Side-chain swaps in a minibinder against a helix-turn-helix protein

The target was a helix-turn-helix domain-containing protein from Actinomycetes.

Target sequence: MTMTPATLTIDPEDVRASARDASARPAWLEKVAEYVQRAASEGETVTLTAKQRMLTPEQVAALTGVSRSTISRKIKAGEIHAVKVGNRNRIPFDEYMRWWDQAMGDVVELVRDDLREDLFGTR

Starting binder sequence: NELERKAAALHSQMNAEVAQIRRQAKVLKDKQIHEAETGAADKPFSREAFINFVADQIQDTMYKYHGLLREALQ

Predicted complex (target, then binder):
């Protein structure tokens, strides 16, 4: 390895996926060990800080394909948990994942209703 | 930023694929109705069965792109 990043980022999905695998050394854990070992060899202190990735309602709308106004209504109804930053909503990434996984069942009905109208009208 | 650019590109691709599915569905709908009316089909045309068939294709496309969008977040 000729390059080591100045910061190390570990995606929660990689950690969750490896929890079901009994292999001795998940790749993410090896990266953490290498980073810490290099830092110690250089006399550096490593401080670990978890960052919560935040998404805007517009980003969630882009990722899910539903309208921005639909996302806003679901935040107001409490179906999507959001944190206020000033007067703006921010959605934790884990909350987006939780909500979308639970809401995928509703996507079929939305698509079917829209197709019915497009192909045959409302009748 | 990079997430927004990647998401916009993938969403545009998804929308294009869905639009193509919808266009082909309109043509296929007319063909299947005609085949049912002329006795060329083995079974009668069902609106709900056809809608479900097209919706399944669109749903599969949406699942594909949502997976790609999730990968782009990493």
């Amino acid at each position: 390895m000729t390059m080591t990043p100045a910061t190390l980022t570990i995606d929660p999905e990689d950690v969750r996926a490896s929890a079901r695998d009994a292999s001795a050394r998940p790749a993410w854990l090896e990266k953490v060990a290498e980073y810490v070992q290099r830092a110690a060899s250089e006399g550096e202190t490593v401080t670990l800080t978890a960052k919560q990735r935040m998404l805007t309602p517009e980003q969630v709308a882009a990722l899910t394909g539903v309208s921005r106004s639909t996302i806003s209504r679901k935040i107001k109804a409490g179906e999507i948990h959001a944190v206020k930053v000033g007067n703006r909503n921010r959605i934790p990434f884990d909350e987006y994942m939780r909500w979308w996984d639970q809401a995928m069942g509703d996507v079929v009905e939305l698509v079917r209703d829209d197709l019915r109208e497009d192909l045959f009208g409302t009748r | 930023n990079e997430l927004e650019r990647k998401a916009a590109a993938l969403h545009s691709q998804m929308n294009a694929e869905v639009a193509q599915i919808r266009r082909q569905a309109k043509v296929l709908k007319d063909k299947q109705i005609h085949e049912a009316e002329t006795g060329a089909a083995d079974k009668p045309f069902s609106r709900e069965a056809f809608i479900n068939f097209v919706a399944d294709q669109i749903q599969d496309t949406m699942y594909k792109y949502h997976g790609l969008l999730r990968e782009a977040l990493q």

All structures and outcomes here were computed with a structural model, so they are plausible predictions that no measurement has checked.

1. Swapping E4->D, R47->L and I51->L in the starting binder, the first parent, made the modelled interaction far weaker. E4 had hydrogen-bonded to target Q59, R47 had touched target F120 and the R123 backbone, and I51 had rested against target R112, R116 and F120. The mutant could not be placed reliably, so the damage could not be traced to one swap.

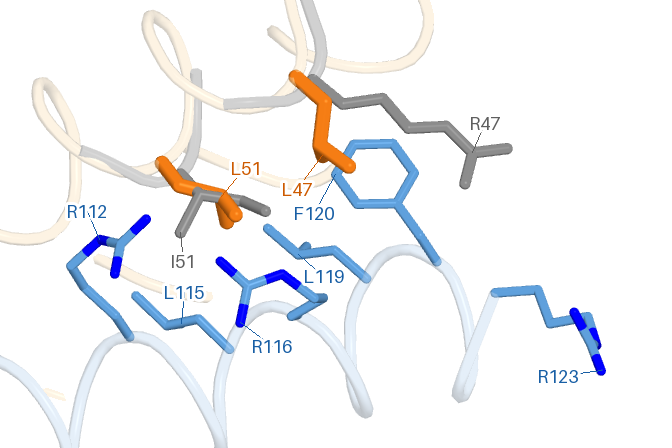
I51->L and R47->L, laid onto the parent's pose near target R112, R116, F120 and R123, with old side chains gray, new ones orange and target residues blue. The close-ups each come from a single predicted structure, whose polar contacts are dashed; a bond that most other predictions lack is treated as absent in the text.

2. The mutant with A7->V, H66->M and R70->I was a poorer predicted binder. In the parent's second helix, H66 had packed against and hydrogen-bonded to target Y96 and W100, while R70 formed a salt bridge with target D101. A7 had no steady partner. Methionine and isoleucine could not reproduce those polar bonds, a possible cost, although the mutant's position was too uncertain to tell.

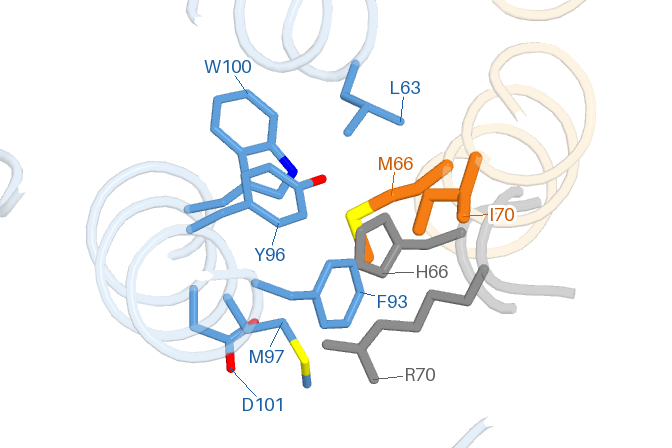
H66->M and R70->I, with target Y96, W100 and D101.

3. R70->Y with L73->W left predicted binding about the same, and the parent was kept. Y70 exchanged the salt bridge to target D101 for a hydrogen bond to R53 and contact with F93. W73 still touched target L63, but met Q59 in place of R53 and F93. The salt bridge therefore appeared replaceable when other contacts were available.

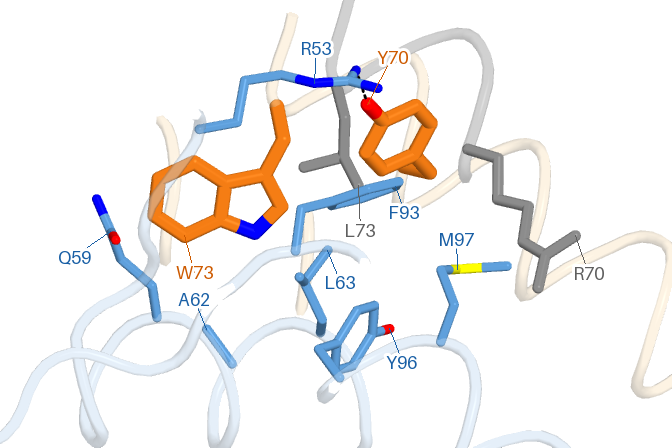
R70->Y and L73->W among target R53, Q59, L63 and F93.

4. Together, H11->I, H66->W and L73->Q were predicted to diminish binding. The binder shifted, and W66 lay against target W100, M104 and V107 without histidine's hydrogen bonds. I11 reached target L63, whereas H11 had only grazed A62 and G65, but binder positions 69 and 73 both lost L63. A bulkier ring at 66 or a polar group at 73 may have spoiled the fit.

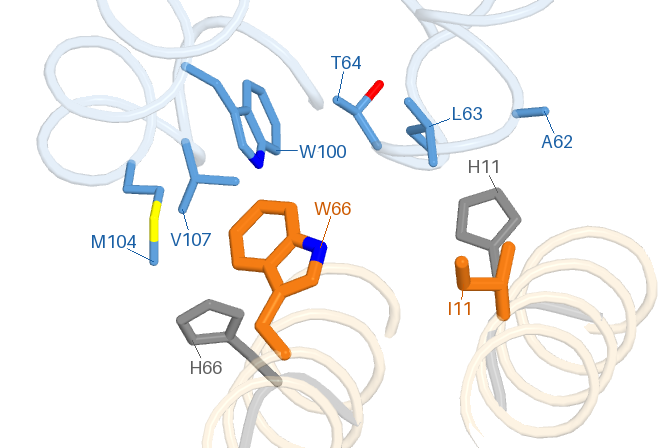
H66->W and H11->I near target L63, W100, M104 and V107, with the parent laid onto the new pose.

5. With K26->A, A55->S and L69->Y, the modelled interaction got weaker. Alanine removed the salt bridge from binder position 26 to target D118. S55 remained marginal, and Y69 kept leucine's contact with target L63, though binder L73 lost target R53. The missing charge pair was a plausible cause, but it was not tested alone.

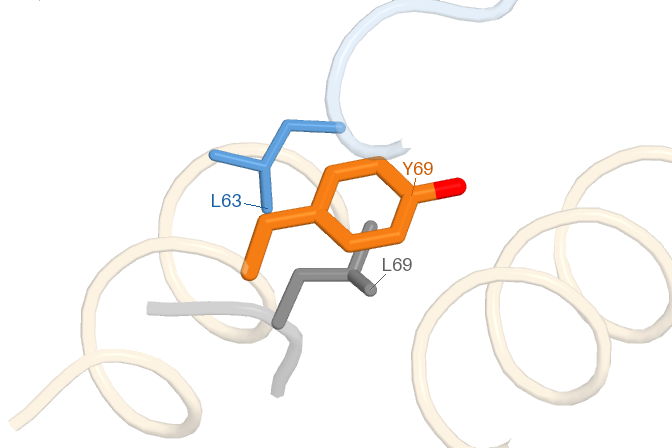
L69->Y beside target L63.

6. A25->Y, F45->L and I51->F gave a poorer predicted binder. The parent's loop residue F45 and helix residue I51 had both leaned on target F120, while A25 just brushed L119. Redistributing bulky rings around this patch may have disrupted its packing, but no dependable pose emerged to support that idea.

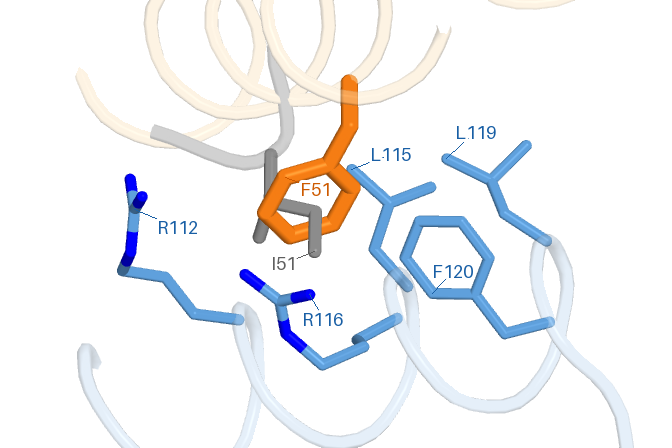
I51->F, with target R112, L115, R116, L119 and F120.

7. The pair L3->F and K29->R was predicted to boost binding, and this mutant became the parent. Near the start of the first helix, L3 had scarcely reached the target, whereas F3 settled against target A62 and L63. R29 kept lysine's hydrogen bond to the target L119 backbone and its contact with F120, and also packed against L119. Either larger side chain could have helped by covering more nonpolar surface.

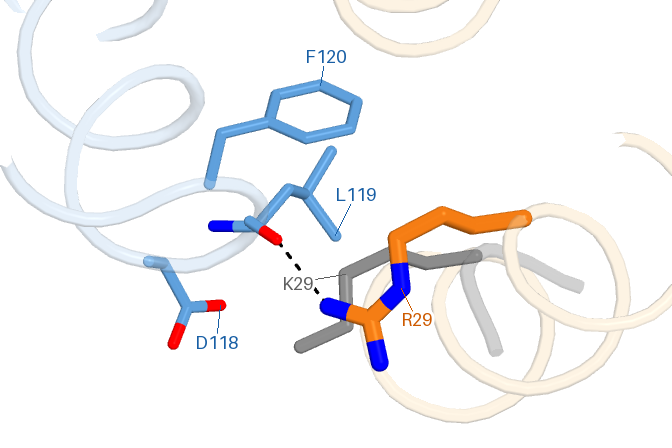
K29->R beside target D118, L119 and F120.

8. After H34->A, I51->T and Q59->R, the modelled interaction got stronger, and all three swaps were carried forward. Binder position 34 had no steady target contact before or after. T51 touched target L115 and R116, where isoleucine had touched R116 and F120, and position 59 stayed on target V108. Binder I58 lost target L115. These contacts did not explain the gain.

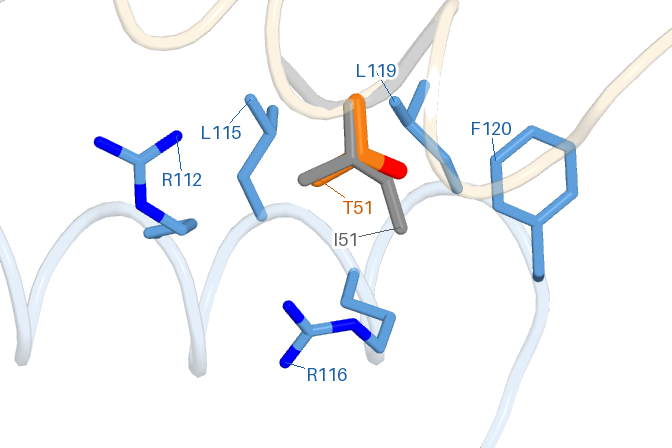
I51->T, with target L115, R116 and F120.

9. Combining V18->I with the reversals T51->I and R59->Q made no real difference to predicted binding, so the parent stayed. Position 18 had no steady partner either way, I51 returned to target F120, and Q59 remained on V108. Binder D56 gained a salt bridge to target R112, while binder R70 lost its packing against target Y96. Threonine and arginine thus seemed unnecessary for the previous gain, hinting at an indirect role for H34->A.

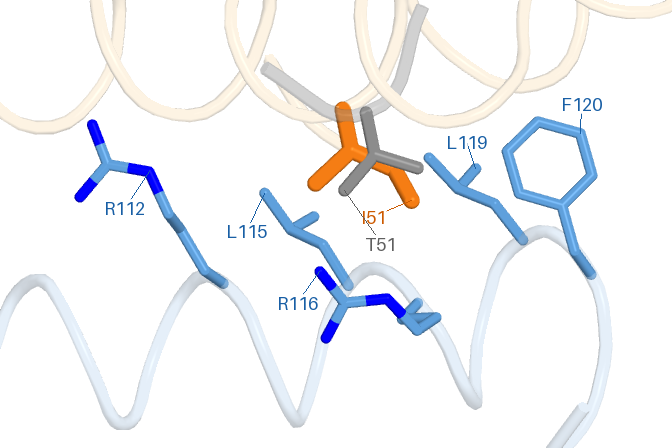
T51->I, with target R112, R116 and F120.

10. The mutant carrying T51->W and D56->E was about as good a predicted binder as the parent and was not adopted. W51 retained target L115 and R116, adding packing against R112 and a hydrogen bond to its backbone. E56 lacked even aspartate's faint contact with target R112. Binder I58 and M62 traded partners, so gains and losses may have cancelled.

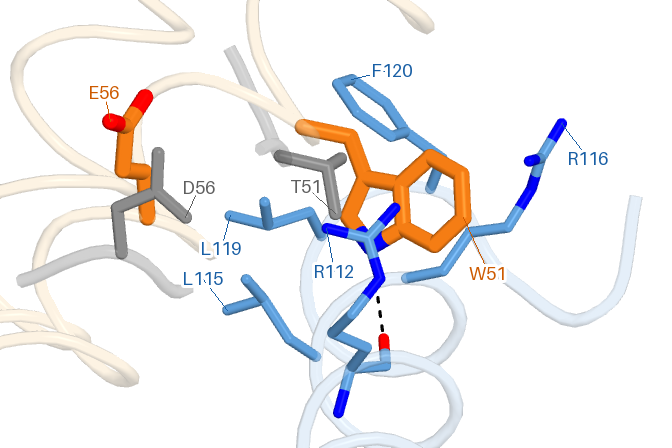
T51->W and D56->E near target R112, L115 and R116.

11. K26->D and R29->H were predicted to diminish binding greatly. D26 broke the salt bridge to target D118 and brought a negative charge to a site facing that acid. H29 touched target L119 and F120 but lacked arginine's hydrogen bond to the L119 backbone. As mutant 5 had suggested, this stretch of the first helix seemed to need long, positive side chains.

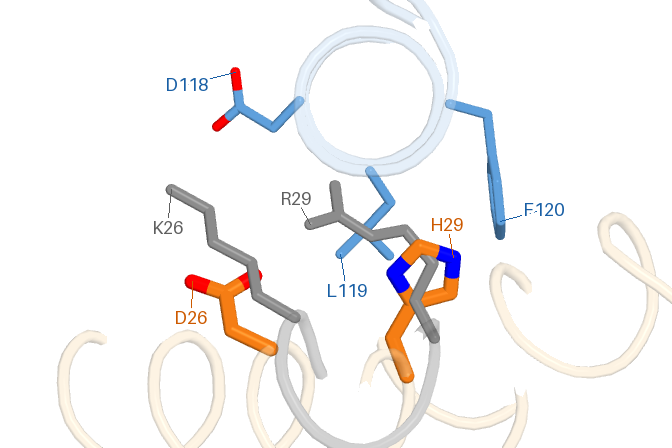
K26->D and R29->H beside target D118, L119 and F120.

12. Introducing R22->Q, R59->H and M62->L weakened the modelled interaction. R22 had formed salt bridges with target D114 and D118 while lying against L115, and neutral Q22 held none of these. H59 stayed on target V108, and L62 kept target M104 but lost V107. The lost salt bridges looked the likeliest cause, though the shorter reach of L62 could have contributed.

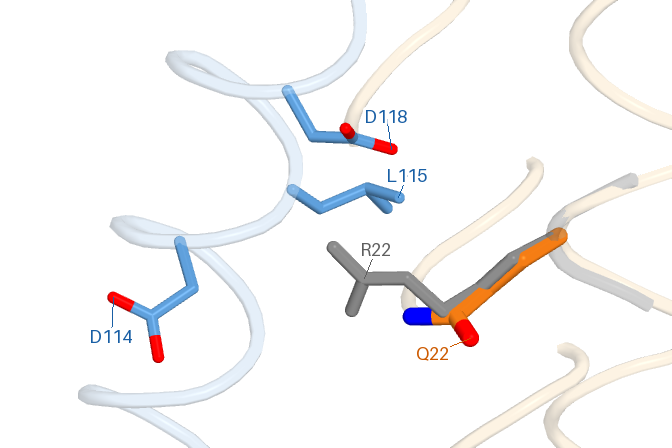
R22->Q, with target D114, L115 and D118.

13. F3->L, R22->K and L69->M produced a much poorer predicted binder. K22 retained the positive charge yet only grazed target L115 and D118, suggesting that arginine's reach and broad guanidinium group mattered for bridging the acids. L3 touched target Q59 instead of A62 and L63, while M69 stayed on L63. The losses at binder positions 3 and 22 could not be separated.

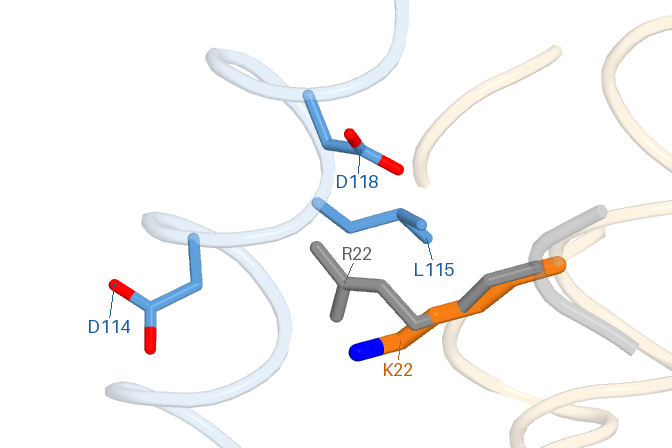
R22->K, with target D114, L115 and D118.

14. With A7->I and H11->F, the modelled interaction became far weaker. In the parent, A7 sat against target A62, and H11 hydrogen-bonded to the backbone of target A62, L63 and G65. F11 touched A62 but could not make those bonds, and I7 only skimmed target L55. The binder shifted, and its F3 left target A62 and L63. Crowding at 7, lost polarity at 11, or both probably displaced it.

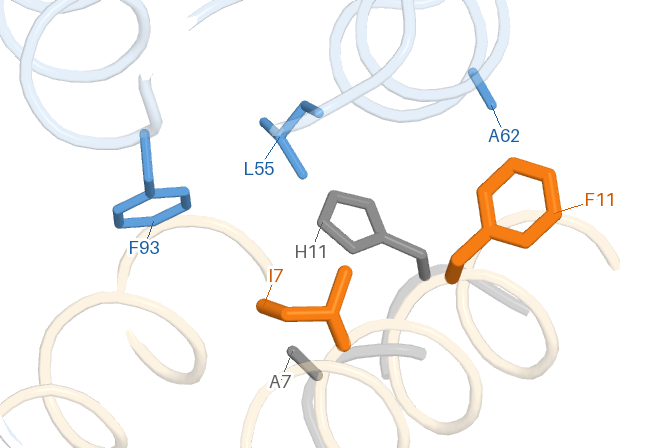
A7->I and H11->F near target L55, A62 and F93, with the parent laid onto the new pose.

15. R29->E together with Y63->W was predicted to diminish binding sharply. E29 still touched target L119 and F120 but lost the backbone hydrogen bond. The salt bridges from binder R22 to target D114 and from binder K26 to target D118 also disappeared. W63 kept target M104 and added D101, so the new negative charge near an acidic patch seemed the more likely problem.

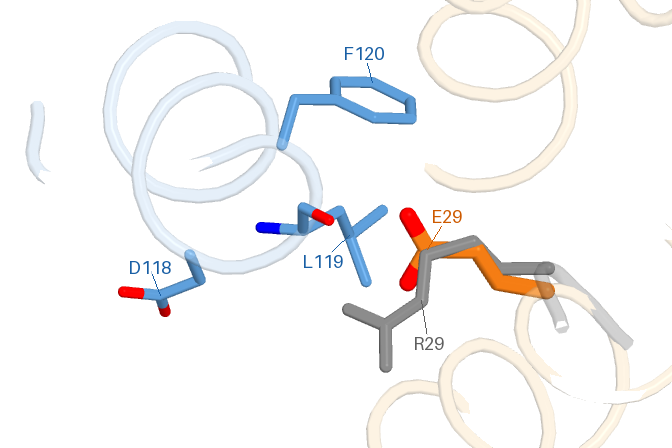
R29->E beside target D118, L119 and F120.

16. T51->I, R59->Q and R70->L yielded a better predicted binder, which became the parent. R70 had hydrogen-bonded to target Y96 and lain against Y96 and M97, whereas L70 nestled among the nonpolar target residues L63, F93 and M97. I51 regained target F120, Q59 stayed on V108, and binder D56 paired with target R112, although binder H66 lost some hydrogen bonds. The same reversals had been neutral alongside V18->I in mutant 9, which pointed to L70 as the likely benefit. Isoleucine and tyrosine at 70 had brought no gain in mutants 2 and 3, perhaps because of their shapes or their companion swaps.

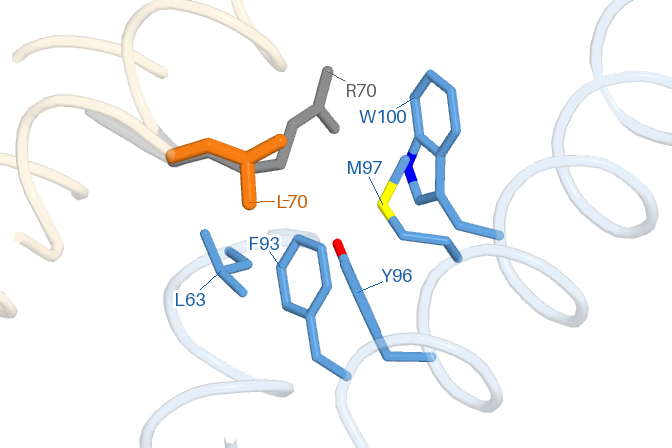
R70->L among target L63, F93, Y96 and M97.

Mutant 16 was the best design overall and a far better predicted binder than the start, from which it differed by L3->F, K29->R, H34->A and R70->L.

Final binder sequence: NEFERKAAALHSQMNAEVAQIRRQAKVLRDKQIAEAETGAADKPFSREAFINFVADQIQDTMYKYHGLLLEALQ

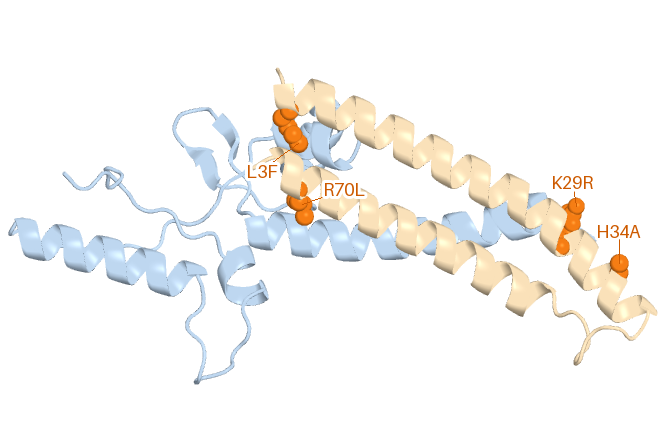
The whole final complex, with the target pale blue, the binder pale orange and the side chains that differ from the start as orange spheres.

The predictions favored a positive face on the binder's first helix: arginine at 22 for target D114 and D118, lysine at 26 for D118, and arginine at 29 for the L119 backbone, which lysine also reached. Earlier in that helix, they favored phenylalanine at 3, a small residue at 7 and a hydrogen-bonding histidine at 11, together fitting target A62 through G65.

In the loop and second helix, the favored surface was mostly nonpolar. Binder F45, F50, I51, V54 and I58 covered target V111, L115, L119 and F120, while binder M62 and Y63 met target M104, and leucines at 69 and 70 met the patch around target L63. Polar support came from binder H66 at target Y96, and from binder E48 and D56 at target R116 and R112. Binder positions 51 and 59 accepted some variety.

Since swaps always came in groups, the warnings remained inferences. The predictions argued against acids at binder positions 26 and 29, replacing R22 even with lysine, bulky nonpolar residues at 7 and 11, and giving up H66.